Changing a minibinder against a DUF2218 protein

The target is a DUF2218 domain-containing protein from Alphaproteobacteria.

Target sequence: MGSTISKHVSEAIVRTEKAGRYLQQLSKHFGHKVPVQGDERQCHIGFPMGACTLEAEPGSNTLTLRLTAATAKDVGRLEEIVGGHLVRFAFREDLRVDWNSIGKA

Starting binder: MEEEEEEIEEYVSELIREFRGLSREELIIRFVASIQLVIYVRLARRGGSISAGDMSRILRTIERILKRMSKEDVLRLMRRFFREDMRAQ

Predicted starting complex, target first:
Amino acid sequence: MGSTISKHVSEAIVRTEKAGRYLQQLSKHFGHKVPVQGDERQCHIGFPMGACTLEAEPGSNTLTLRLTAATAKDVGRLEEIVGGHLVRFAFREDLRVDWNSIGKA
Amino acid sequence: MEEEEEEIEEYVSELIREFRGLSREELIIRFVASIQLVIYVRLARRGGSISAGDMSRILRTIERILKRMSKEDVLRLMRRFFREDMRAQ
């Protein structure tokens, strides 16, 4: 992750045995439209309104989603985009994405 | 220009090939997600916005239309959508 000035951070930790699969699916999907860098364990997604990192440590059964943006409005928009995509991709599971706003990182 | 169009068609064709392997249900889910992403990214780049409620209504309407289409018709629409979106980039 590169150094940036961010005013707002939001994080969600999602428990699923398919964490790695969702990271790869989300990474490929977002990469069609916005820059994505990373590998099967961690990726960084550069949206026009902010940034997202996805982490899926092997064996952890967790997908960690972290959002950063300059404003609360932009963080909220990213929560809708990223959380909405995860829930849609996980249509066979009943996943909940609970965002925790933690302010500046 | 001709080289750019060939690159677009190659990419879209490979993407559609992967989507063809999905169930009709999952295909529609992926397409709706793509539409949401494109709308939010375009709005952000142009300084526009849309309420979460309006976005939800748009996506539900699109999903309802897609659910009445055959898998092959959905794939044809997806191909056109991705092609046009890549040309606009």

All structures and shifts in binding described here come from computation, not experiment.

1. Problem: What do Ala33Ile and Arg45Ile, both in binder helix 2, do to the starting design? Solution: Predicted affinity falls sharply, so the start remains the incumbent, the best design so far. Ala33 lies against target His85 and Arg45 against target Pro48, but the variant cannot be placed reliably, leaving the cause unknown.

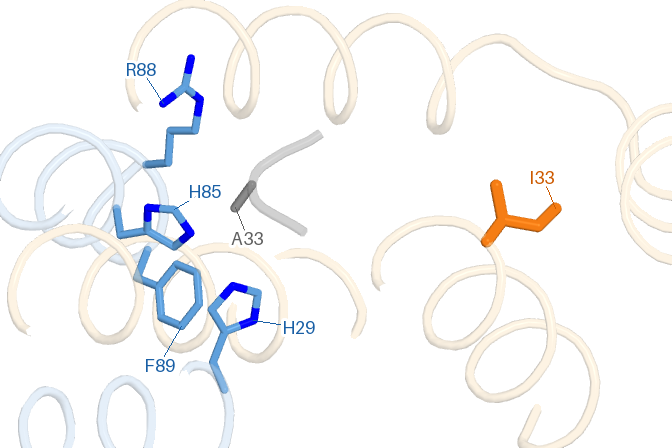
Ala33Ile overlaid on the incumbent's pose near target His29, His85, Arg88 and Phe89, with the old side chain gray, the new one orange and target residues blue. Throughout, dashed lines are the polar contacts of just the one model drawn; some don't hold up in repeat predictions, and the text doesn't count them.

2. Problem: How does Arg30Leu in helix 2 fare alongside Leu59His in helix 3? Solution: The variant is predicted to bind far more weakly and is dropped. Arg30 rests on target Phe89, while Leu59 only grazes target Arg88. With no trustworthy model of the new complex, neither change can be singled out.

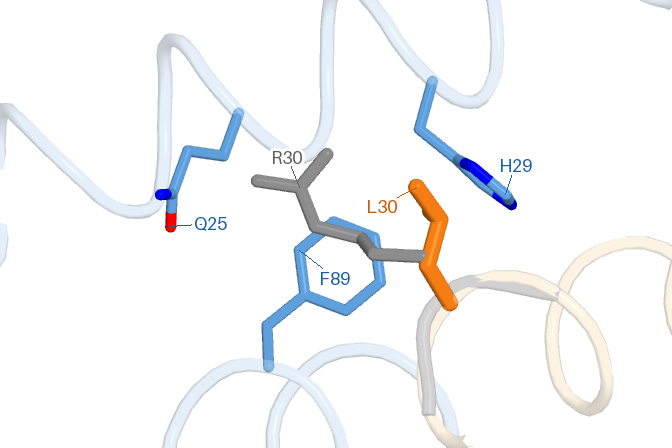
Arg30Leu overlaid on the incumbent's pose near target Gln25, His29 and Phe89.

3. Problem: What follows from Val32Phe and Arg45Gln in helix 2? Solution: The pair is expected to reduce affinity, and the incumbent stays. Phe32 leans on target Arg88, which valine hardly reaches. Gln45 still meets target Pro48 and removes a positive charge near target Lys33. Both look helpful, but binder Gln36 loses its hydrogen bond to target His85, which may outweigh them.

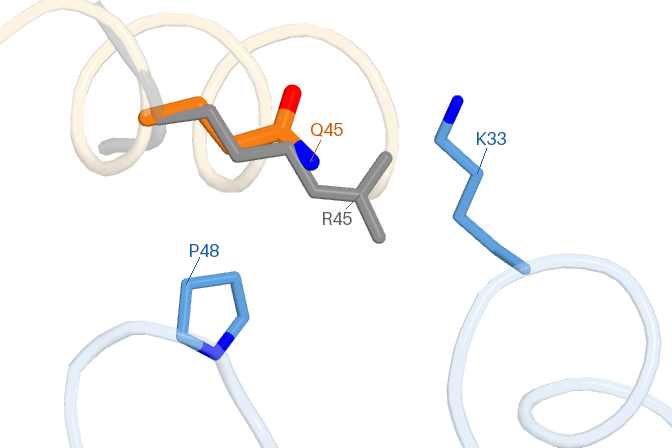
Arg45Gln with target Lys33 and Pro48.

4. Problem: What does Ala33Met do alone? Solution: Predicted affinity is about level, and the change is not kept. Methionine spreads across target His29, His85, Arg88 and Phe89, and binder Glu63 gains a salt bridge to that arginine. However, position 33 loses its backbone hydrogen bond to target His85, and binder Gln36 no longer nestles against the histidine. The gains and losses may cancel.

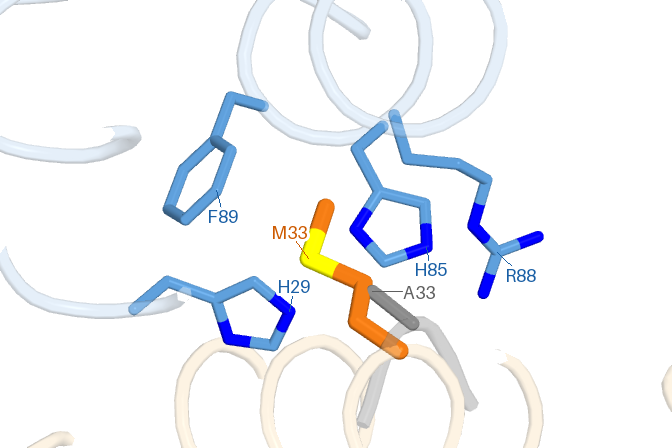
Ala33Met with target His29, His85, Arg88 and Phe89.

5. Problem: What is the effect of Val32Tyr in helix 2? Solution: Predicted affinity falls steeply, so valine stays. Like phenylalanine, tyrosine lies against target Arg88. Binder Ile29 gains contact with target Phe89, while binder Glu26 leaves target Phe91. These shifts hardly explain so large a loss, though both results suggest that an aromatic ring fits poorly here.

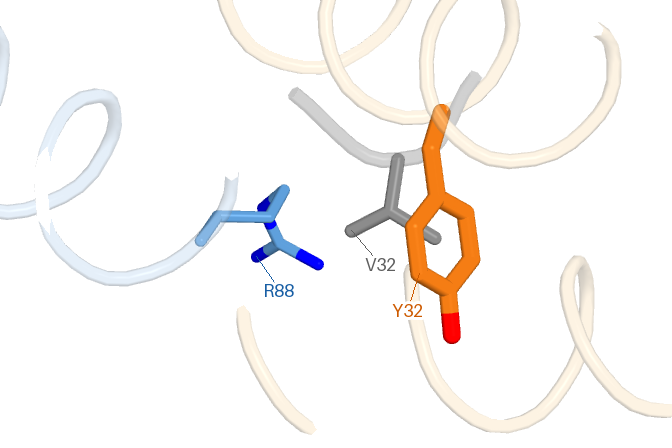
Val32Tyr with target Arg88.

6. Problem: How does Leu15Ile in helix 1 compare with the incumbent? Solution: It is predicted to bind more tightly and becomes the new incumbent. Both side chains touch target His32. Binder Tyr11 gains a hydrogen bond to that histidine's backbone, although binder Gln36 loses its packing against target His85. Isoleucine's different branching may seat helix 1 better.

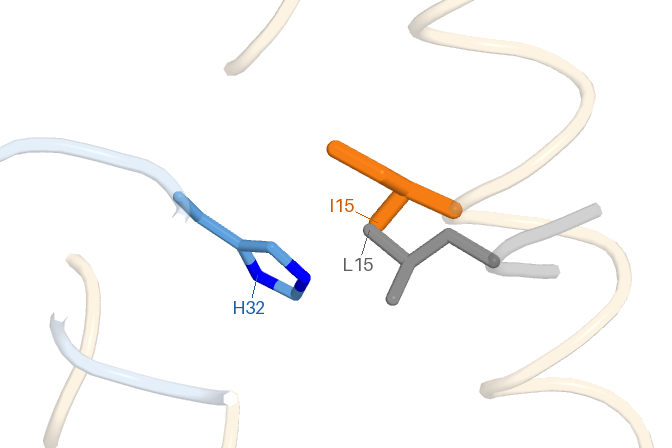
Leu15Ile with target His32.

7. Problem: What happens with Glu18Arg in helix 1 and Ile50Leu in the loop after helix 2? Solution: Together they are expected to reduce affinity greatly, and neither is kept. Glu18's salt bridge to target Lys28 gives way to neighboring positive charges, a plausible penalty. Position 50 loses its backbone hydrogen bond to target Arg77, though binder Gly48 supplies one instead.

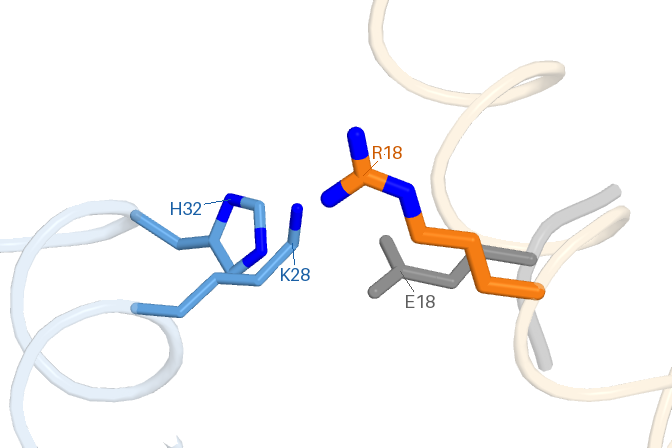
Glu18Arg with target Lys28 and His32.

8. Problem: What do Arg30His and Ala33Asn in helix 2 do together? Solution: Predicted affinity rises, and both enter the incumbent. His30 keeps the contact with target Phe89 and adds a hydrogen bond to target Gln25. Asn33 covers the same target residues as methionine did, but retains the backbone hydrogen bond to His85 and adds bonds to the His85 backbone and Arg88. Binder Gln36 also bonds to target Arg88. A compact amide, able to donate and accept hydrogen bonds, seems suited to this site, though the credit cannot be divided.

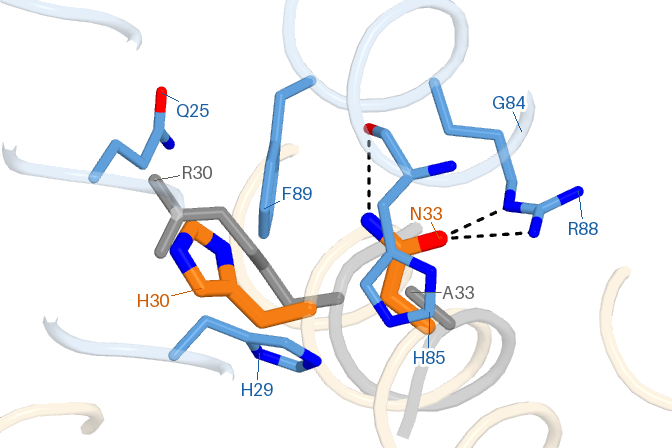
Ala33Asn and Arg30His with target Gln25, His29, Gly84, His85, Arg88 and Phe89.

9. Problem: What comes of Tyr40Glu in helix 2? Solution: Predicted affinity holds roughly steady, so tyrosine stays. Tyr40 hydrogen-bonds to target Arg77 and Glu80 and lies against both, as well as Ile81. Glutamate keeps the contact with target Ile81 and forms a salt bridge to Arg77, apparently a fair trade for the ring.

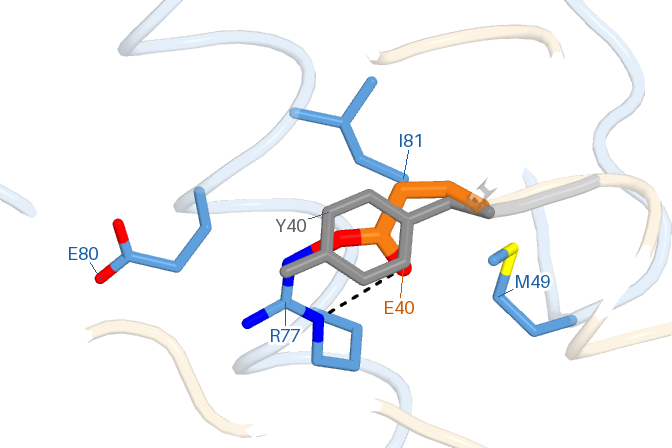
Tyr40Glu with target Met49, Arg77, Glu80 and Ile81.

10. Problem: How do Glu25Phe and Asn33Tyr in helix 2 fare? Solution: The variant is predicted to bind much more weakly and is discarded. Phe25 meets target Phe91, as glutamate does. Tyr33 keeps the backbone bond to target His85 but loses asparagine's other hydrogen bonds and its contacts with target His29 and Phe89. Binder His30 and Gln36 lose their bonds to target Gln25 and Arg88, respectively. The ring at 33 may disrupt this network, although it is not tested alone.

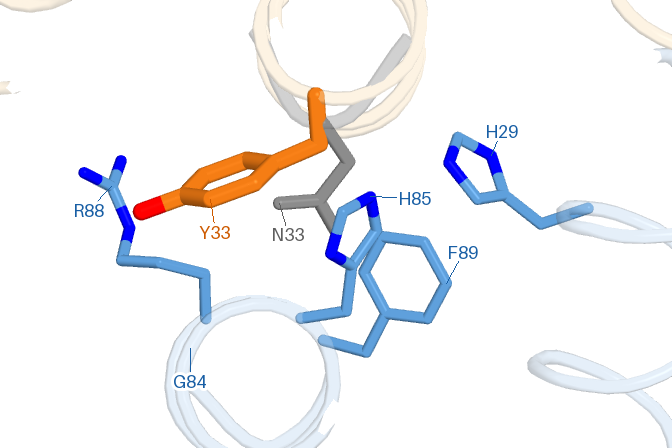
Asn33Tyr with target His29, Gly84, His85, Arg88 and Phe89.

11. Problem: What results from Ile29Val in helix 2 with Asp85Ile in helix 4? Solution: Predicted affinity falls, and the incumbent stands. Val29 preserves isoleucine's contacts with target Arg88, Phe89 and Phe91. Ile85 cannot replace aspartate's salt bridge to target Lys33, and binder Val41 also loses touch with that lysine. The missing charge pair is the likelier cause, though the smaller valine may contribute.

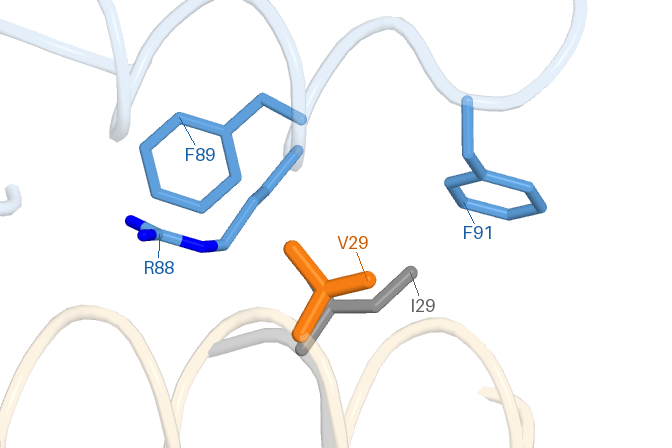
Ile29Val with target Arg88, Phe89 and Phe91.

12. Problem: What about Asn33Phe with Tyr40Lys, both in helix 2? Solution: A large reduction in affinity is expected, so neither is adopted. No dependable bound structure emerges, making any explanation tentative. Phenylalanine cannot form asparagine's side-chain hydrogen bonds, and lysine could bring a positive charge close to target Arg77.

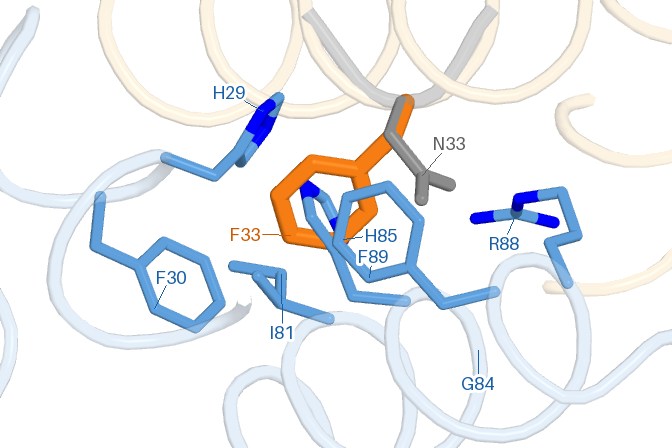
Asn33Phe overlaid on the incumbent's pose near target His29, Phe30, Ile81, Gly84, His85, Arg88 and Phe89.

13. Problem: What do Glu18Val in helix 1 and His30Pro in helix 2 do? Solution: Predicted affinity falls a long way, and both are set aside. Val18 gives up the salt bridge to target Lys28 and a hydrogen bond to target His32. Pro30 loses the bond to target Gln25 and only brushes target Phe89. Proline also tends to distort helices, so either change could be responsible.

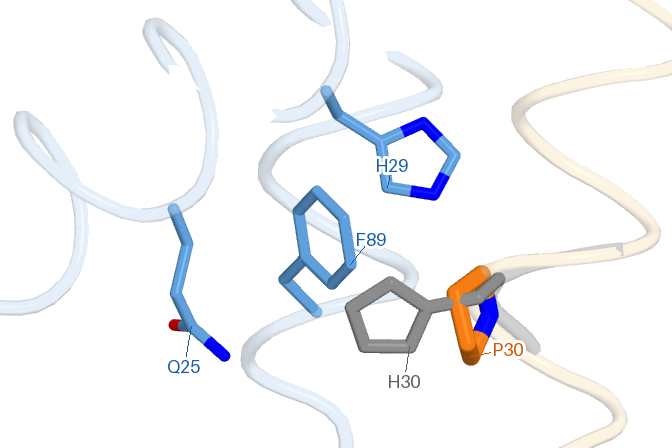
His30Pro with target Gln25, His29 and Phe89.

14. Problem: How does Ile29Gln in helix 2 combine with Leu59Phe in helix 3? Solution: Much weaker binding is predicted, leaving the incumbent in place. Gln29 still touches target Arg88 but abandons Phe89 and Phe91, whose rings probably prefer a nonpolar partner. Phe59 makes no lasting contact, and binder Tyr11 and Ile15 lose interactions with target His32.

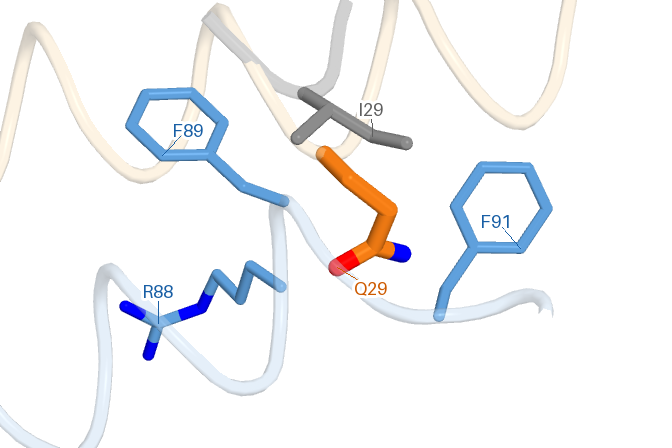
Ile29Gln with target Arg88, Phe89 and Phe91.

15. Problem: What does Ile29Glu do by itself? Solution: It is expected to reduce affinity severely, so isoleucine stays. Glutamate forms a salt bridge to target Arg88 but loses target Phe89 and Phe91, and binder Asn33 also parts from that Phe89. Here a single change suggests that covering these rings matters more than pairing with the arginine.

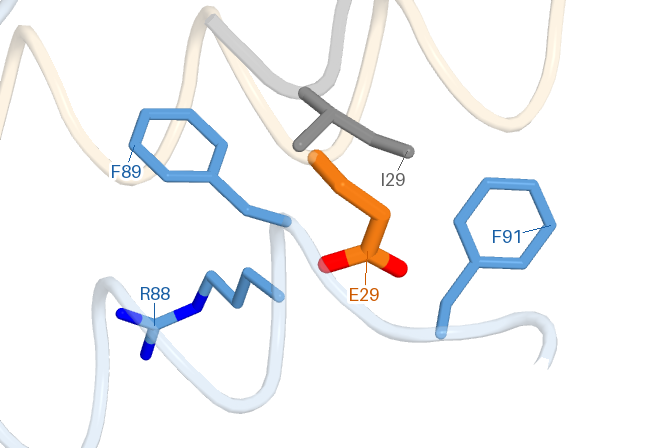
Ile29Glu with target Arg88, Phe89 and Phe91.

16. Problem: What follows from Tyr11Lys in helix 1 and His30Gln in helix 2? Solution: The pair is expected to enhance affinity and is carried forward. Lys11 gives up tyrosine's hold on target His32, but binder Phe19 now lies against that histidine. Gln30 stays on target Phe89 and hydrogen-bonds to target His29 instead of Gln25. These exchanges do not reveal which change brings the gain.

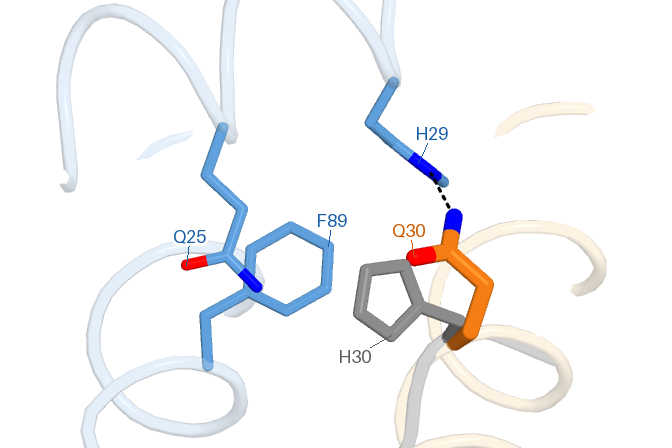
His30Gln with target Gln25, His29 and Phe89.

Variant 16 is the best overall and is predicted to bind far more tightly than the start, with a confidently modelled interface. It carries Tyr11Lys, Leu15Ile, Arg30Gln and Ala33Asn.

Final binder: MEEEEEEIEEKVSEIIREFRGLSREELIIQFVNSIQLVIYVRLARRGGSISAGDMSRILRTIERILKRMSKEDVLRLMRRFFREDMRAQ

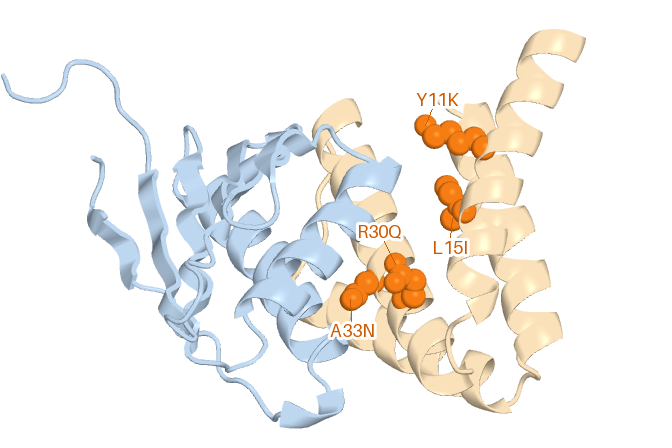
The whole final complex, with the target pale blue, the binder pale orange and side chains that differ from the start as orange spheres.

The predictions favor an interface carried by binder helix 2. Position 29 calls for a nonpolar side chain such as isoleucine over target Phe89 and Phe91. Position 30 suits glutamine or histidine, resting on target Phe89 while making a hydrogen bond. Asn33 and Gln36 supply amides for target His85 and Arg88, and either tyrosine or glutamate at 40 serves target Arg77. Around this core, the favored design sets Ile15 and Phe19 against target His32 and keeps the acidic Glu18 and Asp85 opposite target Lys28 and Lys33.

The predictions disfavor aromatic rings at binder position 32 and polar side chains at 29. On less certain evidence from paired changes, they also argue against rings or isoleucine at 33, leucine or proline at 30, and removing the negative charge at 18 or 85.